User: The target is the putative major allergen Pru ar from Euphorbiaceae.

Target sequence: MGVLTFEKEIKTAVPQATMFKVFVLESHTLIPKILPNISIEILEGNGGPGSIKKTSFTEGGDTKYIKTKVEALDKDNFTYSYTIIGGEPWSDNIEKVCYEIKILASPDGGSICKSSSKYYPKEGCQLDEEKIKTGAEKAFGMFKAIETHLLTNPDACN

Starting minibinder: SESPEEILRRIRRMIASTIEGIAMYIRKIRLYIEEIEEEAAKEGGGEKVRELLRELIATLIAFLIALIRQILKLIALIIEYIRRRRAQQ

Structure prediction before any mutation:
């Protein structure tokens, strides 16, 4: 079994600059204010390329985490690339996951978030597509919760 | 304590952010309508249409509550502005 590639496009009412601010530039301060069960810590670097981030998820007293390495960040073109390099027990079969994110402005003032992800299996392992799908659904749920918060709290990014 | 000028700046910022919030809400309604139309055109899409309608209704309710909250905050700031102006007199 080789590399699995997934592409997703999400249309959102949130403007391009706000999306990039919340999810990329100021995620470590803004996301925990919105979702208190999530924390984001910059372990190395300043948040730009080469930085290491740790995202922790707490549910029912149980805490899990992922570590990510920032590969590229372009504020002018609203692109962000990162690699998940460790954490989460469901990743026993996964060597790494590479994400490439681009946020496009919509004519009506909203935005379109395009993502591409590549899942690399560990040597001799097969990727579990059902676990990948479950993780993606959870990530989309977190996105929807943050989006809803921004819609109902217009002062959130001030 | 905050000067009347500082409170007035906060009022202006809050009005601007409220207008942007309304714009975002309108865009969200358009996105729901687009998705509902796409799903309604599919065979067997009726369950997804019902799900999207429930989400739309929930979004409408949440927005109305948030809008009322913003209006109450603006009223409170206007009252504080008037109080601070009177204290300077």
């Amino acid at each position: 079994m080789g590399v699995l590639t997934f592409e997703k496009e999400i249309k959102t009412a949130v403007p391009q600059a706000t999306m990039f601010k919340v999810f990329v530039l100021e995620s470590h301060t803004l996301i925990p204010k919105i979702l208190p069960n999530i924390s984001i810590e910059i372990l190395e670097g300043n948040g730009g390329p080469g930085s290491i981030k740790k995202t922790s998820f707490t549910e029912g007293g149980d805490t899990k985490y992922i570590k990510t390495k920032v590969e590229a960040l372009d504020k002018d073109n609203f692109t962000y690339s990162y690699t998940i390099i460790g954490g989460e027990p469901w990743s026993d079969n996964i060597e790494k996951v590479c994400y490439e994110i681009k946020i496009l402005a919509s004519p009506d003032g909203g935005s379109i978030c395009k993502s591409s992800s590549k899942y690399y299996p560990k040597e001799g392992c097969q990727l579990d597509e059902e676990k990948i799908k479950t993780g993606a659904e959870k990530a989309f749920g977190m996105f929807k919760a943050i989006e809803t918060h921004l819609l109902t709290n217009p002062d959130a990014c001030n | 304590s905050e000067s009347p000028e500082e409170i007035l700046r906060r009022i202006r910022r809050m009005i601007a952010s409220t207008i942007e919030g309304i714009a975002m809400y309108i865009r969200k309604i358009r996105l729901y309508i687009e998705e509902i139309e796409e799903e309604a055109a599919k065979e067997g899409g009726g369950e997804k249409v019902r799900e999207l309608l429930r989400e739309l209704i929930a979004t409408l309710i949440a927005f109305l509550i948030a809008l009322i909250r913003q209006i109450l905050k603006l009223i409170a700031l206007i009252i504080e502005y008037i109080r601070r102006r009177r204290a300077q007199q």

Expert: All structures and outcomes here are model predictions, untested by experiment.

User: The binder's Phe63 grazes target Thr152, and its Ala66 rests against that threonine. What do Phe63Ile and Ala66Arg do?

Expert: The modelled interaction gets much weaker. Arg66 hydrogen-bonds to the Thr152 backbone, but Ile63 makes no lasting contact, and binder Glu55 loses its salt bridge to target Lys144. The bulky arginine may shift the binder's seating.

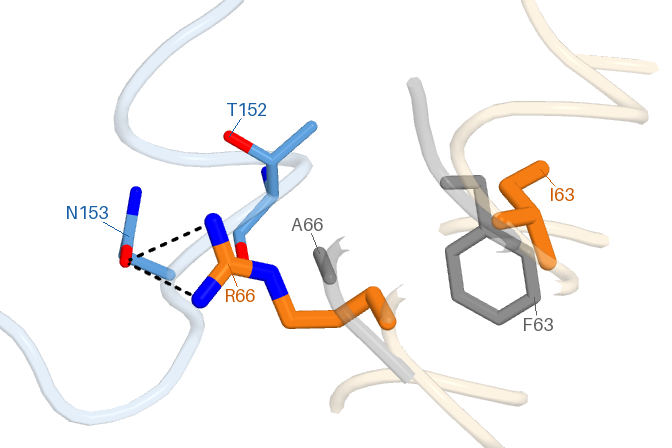
Ala66Arg and Phe63Ile near target Thr152 and Asn153, with old side chains gray, new ones orange and target residues blue. Throughout, dashed lines are the polar contacts of just the one model drawn; a bond that most other predictions lack is treated as absent in the text.

User: What about Leu31Ala with Glu34Leu? Leu31 lies against target Lys11 and Thr12, while Glu34 brushes Lys11.

Expert: This variant is far inferior by the score to the baseline, the best design so far. It cannot be placed reliably on the target, possibly because alanine is too short to cover that strand.

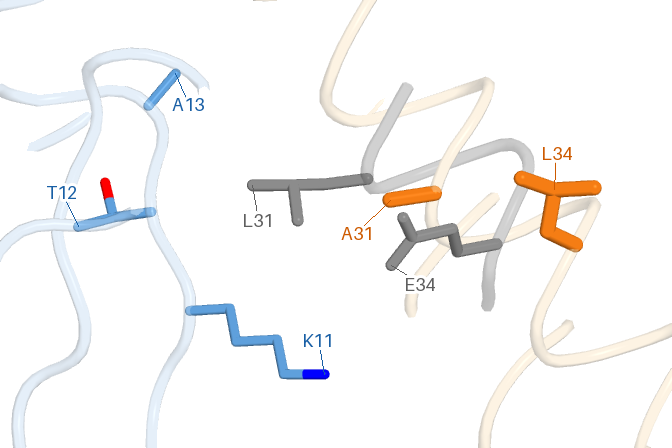
Leu31Ala and Glu34Leu beside target Lys11, Thr12 and Ala13.

User: Binder Ser17 touches target Pro154 and hydrogen-bonds to Asp155. Binder Arg27 hydrogen-bonds to the target backbone at Ala13 and Asp108, lying along Gly109 and Gly110. How do Ser17Gly and Arg27Lys fare?

Expert: The variant is expected to be a much weaker binder, and its position is uncertain. Lysine keeps the charge but probably cannot bridge both loops as arginine's branched tip does, while glycine may loosen the helix.

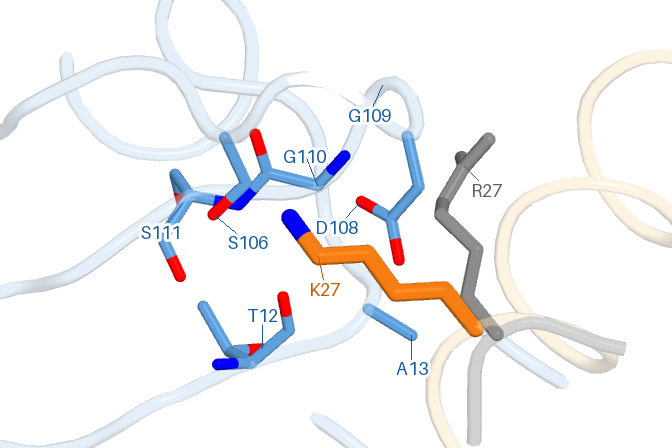
Arg27Lys overlaid on the baseline pose, near target Ala13 and Asp108.

User: And Glu55Leu with Lys73His? Glu55 pairs with target Lys144, and Lys73 has no regular partner.

Expert: The modelled interaction becomes far weaker. Neither new residue holds a contact, and binder Lys28 now sits near target Lys144. Removing the acid likely trades attraction for repulsion.

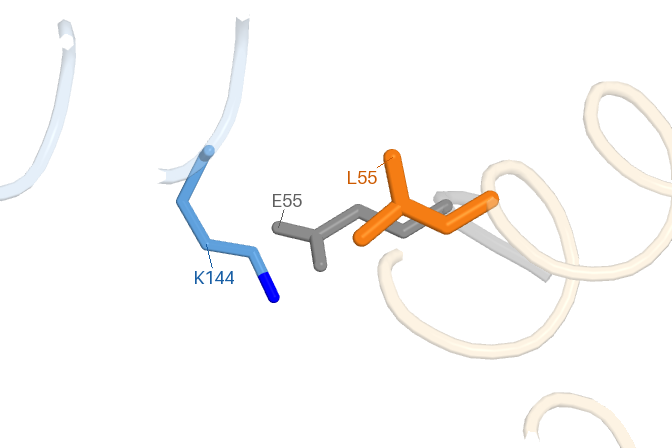
Glu55Leu beside target Lys144.

User: Glu20Tyr changes a residue skimming target Pro15, and Arg27Ile replaces the arginine between the loops. What happens?

Expert: By the score, the pair is far inferior, with no dependable binding arrangement. Isoleucine's side chain cannot donate hydrogen bonds, a plausible cause, though the tyrosine may contribute.

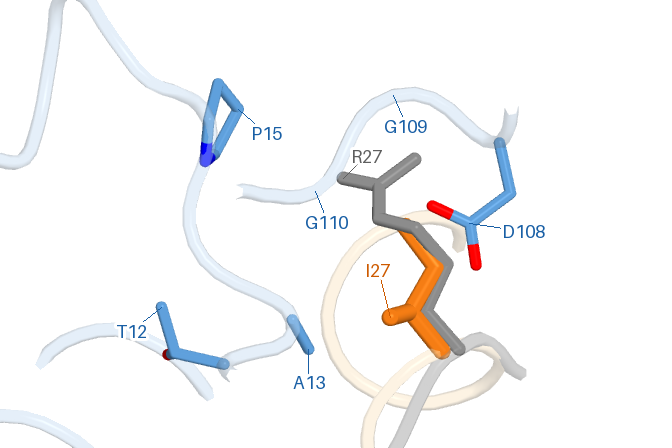
Arg27Ile overlaid on the baseline pose, near target Ala13, Asp108 and Gly109.

User: Binder Met24 nestles against target Ala13, Val14 and Pro15. Binder Lys28 touches target Leu151 and forms a salt bridge with Glu147. What of Met24Tyr with Lys28Tyr?

Expert: Predicted binding is much weaker, and the placement is unreliable. Rigid rings may fit poorly where flexible chains lay, and tyrosine lacks the charge to pair with Glu147.

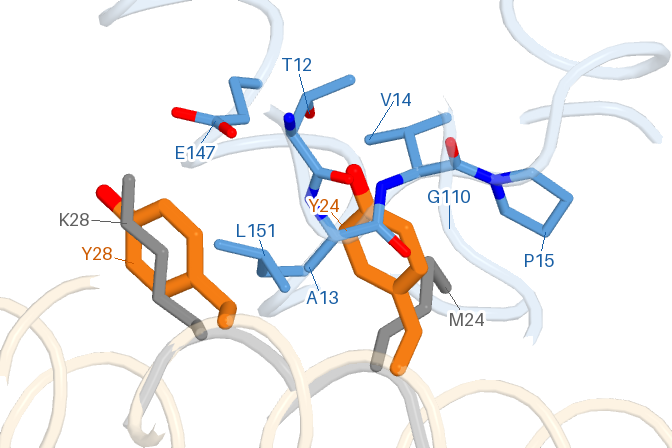
Met24Tyr and Lys28Tyr overlaid on the baseline pose, near target Pro15, Glu147 and Leu151.

User: Suppose Glu20Tyr comes with Met14Gln? Glu20 and Met14 only brush target Pro15 and Asp155, respectively.

Expert: This is expected to be a far weaker binder. No convincing complex emerges, and such faint original contacts do not explain why.

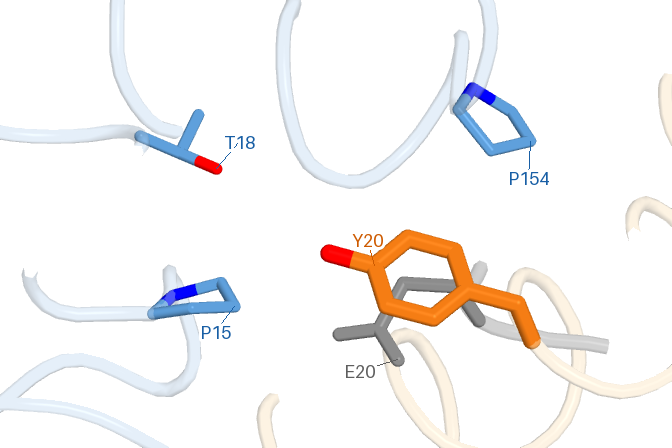
Glu20Tyr near target Pro15, Thr18 and Pro154.

User: How about Arg27Lys, at the loop bridge, with Gln70Asp? Gln70 leans on target Pro154 and hydrogen-bonds to Asp155.

Expert: The modelled interaction weakens sharply, leaving the binder's position unresolved. Asp70 could repel Asp155, and lysine may again fail to reproduce arginine's hydrogen bonds.

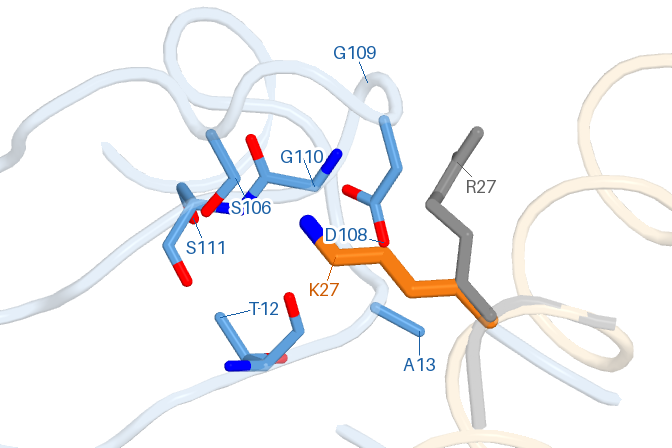
Arg27Lys overlaid on the baseline pose, near target Ala13, Asp108 and Gly110.

User: What follows from Glu55Phe and Ala66Phe, which replace the partners of target Lys144 and Thr152?

Expert: The variant is far inferior by the score. Phe66 contacts target Thr152 and Pro154, and binder Met24 gains packing, but Phe55 finds no steady partner. The added packing apparently cannot make up for the lost salt bridge.

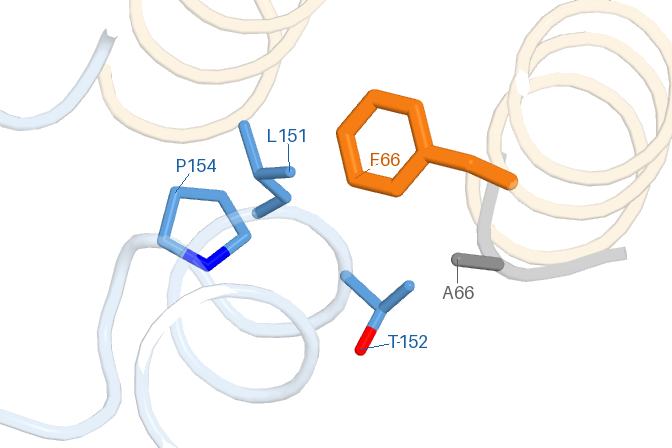
Ala66Phe near target Leu151, Thr152 and Pro154.

User: And Tyr25Arg with Leu31Val? Tyr25 just reaches target Leu151, while Leu31 covers Lys11 and Thr12.

Expert: A much weaker binder is expected, with no trustworthy placement. Valine, like alanine, may fall short of the strand, although the arginine's effect cannot be separated out.

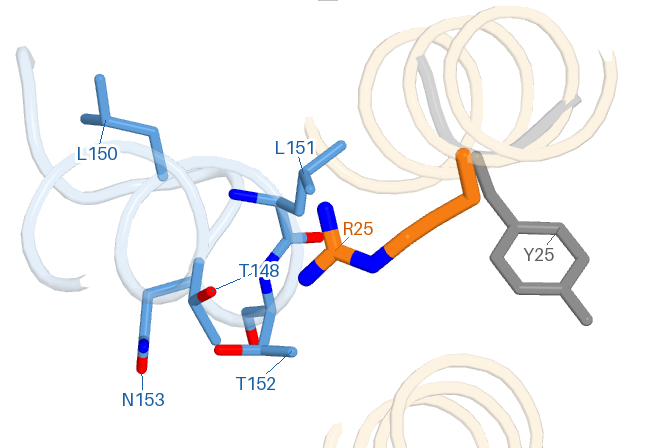
Tyr25Arg overlaid on the baseline pose, near target Leu151 and Thr152.

User: Ser17Ala alters the serine bonded to target Asp155, and Arg27Leu the arginine bonded to Ala13 and Asp108. What is the result?

Expert: The modelled interaction gets far weaker, and the binder finds no clear seat. Both side chains lose their hydrogen-bonding groups, which probably matters against exposed loops.

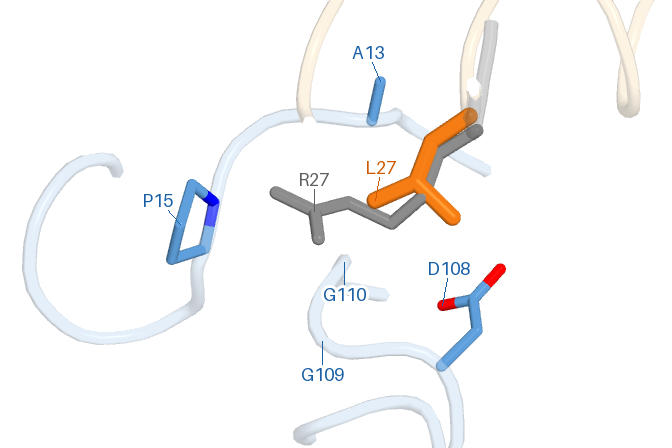
Arg27Leu overlaid on the baseline pose, near target Ala13 and Asp108.

User: What do Lys28Ile and Glu55Lys do? The original residues pair with target Glu147 and Lys144.

Expert: They make the design far inferior by the score, and its contacts cannot be trusted. Presumably both salt bridges disappear, and Lys55 may repel Lys144.

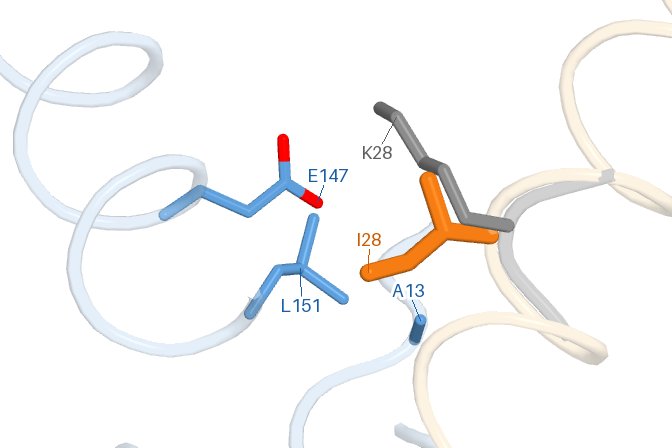
Lys28Ile overlaid on the baseline pose, near target Ala13, Glu147 and Leu151.

User: How about Ala62Leu with Gln70Arg? Ala62 grazes target Thr152, and Gln70 meets Pro154 and Asp155.

Expert: This variant is expected to be a stronger binder and becomes the baseline, with both mutations kept. Arg70 still rests on Pro154 and now forms a salt bridge with Asp155, while Leu62 only skims target Thr148 and Thr152. The charge pair is the likelier cause, consistent with the Gln70Asp result, though neither mutation appears alone.

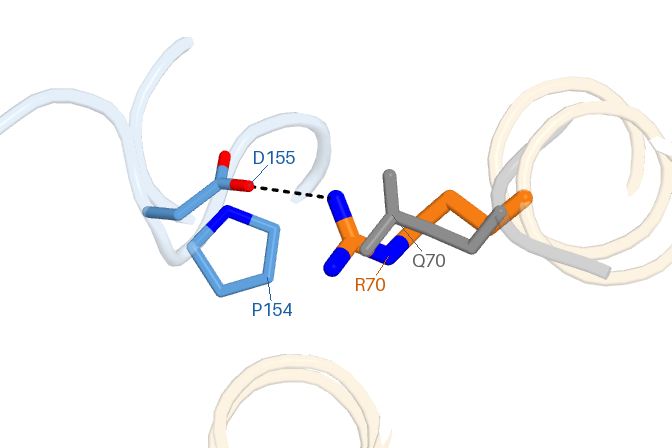
Gln70Arg beside target Pro154 and Asp155.

User: What happens with Leu31Met and Ala41Glu? Leu31 sits against target Lys11 and Thr12, and Ala41 has no stable contact.

Expert: The modelled interaction gets weaker than the new baseline's, so neither is kept. Met31 retains both contacts and adds target Ala13, while Glu41 stays unengaged. The contacts do not explain the decline.

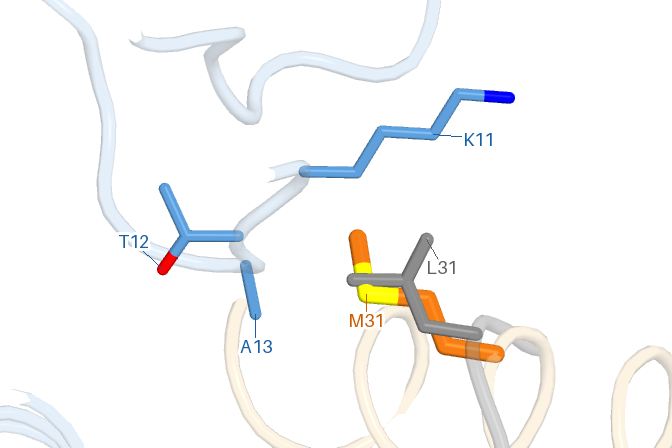
Leu31Met beside target Lys11, Thr12 and Ala13.

User: In this baseline, binder Met24 touches target Val14, Pro15, Leu151 and Pro154, and binder Arg27 still bridges the loops. What about Met24Arg with Arg27Glu?

Expert: The result is far inferior by the score, without a credible bound arrangement. Arg24 would put a charge on a nonpolar patch, while Glu27 probably loses the backbone hydrogen bonds and repels target Asp108.

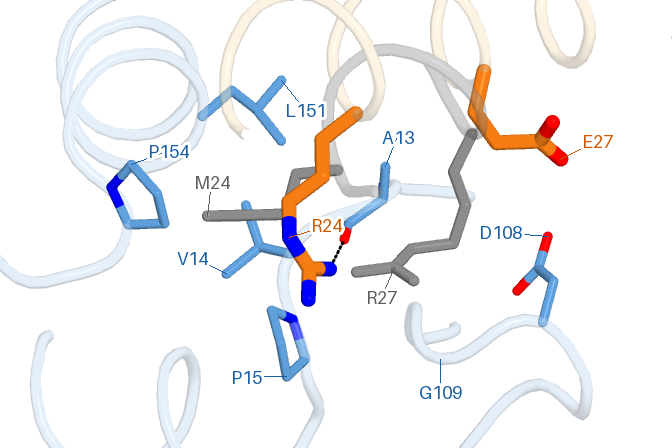
Met24Arg and Arg27Glu near target Val14, Pro15, Asp108 and Leu151.

User: And Tyr25Asn with Ile71Thr? Tyr25 lightly touches target Leu151, and Ile71 has no lasting contact.

Expert: The modelled interaction gets stronger, and both mutations carry forward. Asn25 fits against Leu151 and hydrogen-bonds to its backbone, while Thr71 remains unengaged. A short amide may suit this helix end better than tyrosine or arginine, though Thr71 could contribute indirectly.

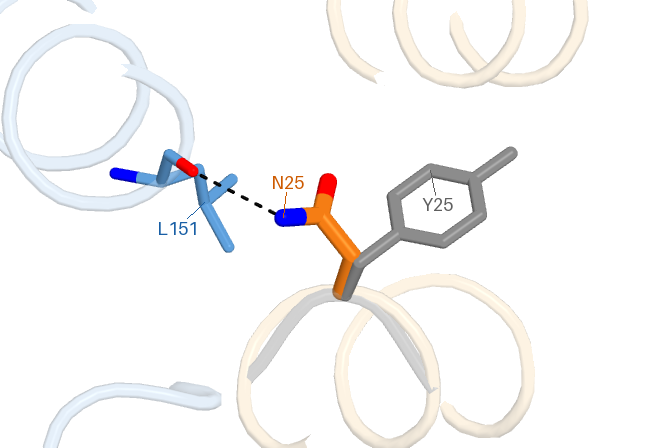
Tyr25Asn beside target Leu151.

User: Which design is best overall?

Expert: The one carrying Tyr25Asn, Ala62Leu, Gln70Arg and Ile71Thr is far superior to the start by the score, and its interface is confidently predicted.

Its sequence: SESPEEILRRIRRMIASTIEGIAMNIRKIRLYIEEIEEEAAKEGGGEKVRELLRELIATLILFLIALIRRTLKLIALIIEYIRRRRAQQ

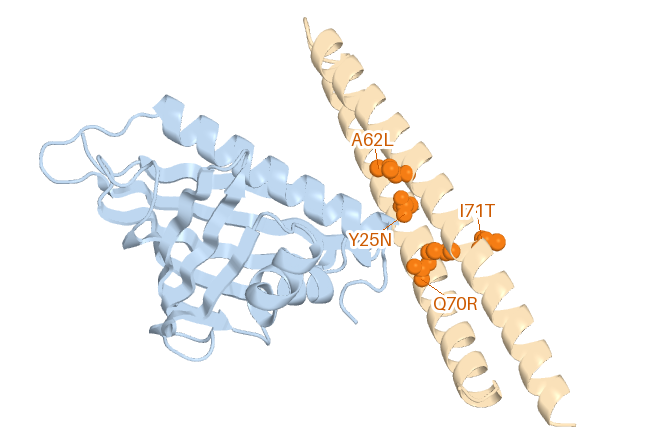
The final complex, with the target pale blue, the binder pale orange and side chains that differ from the start as orange spheres.

User: What does this target want from a binder?

Expert: On the binder's first helix, the predictions favor Arg27 bridging the target backbone at Ala13 and Asp108, flexible, nonpolar Met24 against Val14, Pro15 and Pro154, and Leu31 over Lys11 and Thr12. They also favor small polar side chains, with Asn25 at target Leu151 and Ser17 beside Asp155. Complementary charges complete the interface: binder Lys28 with target Glu147, Glu55 with Lys144, and Arg70 with Asp155.

Because the mutations come in pairs, each preference is an inference. The predictions argue against replacing binder Arg27, even with lysine, shortening Leu31, putting a ring or charge at position 24, or placing an acid at 70. They also disfavor giving up a salt bridge for hydrophobic bulk, even when new contacts appear.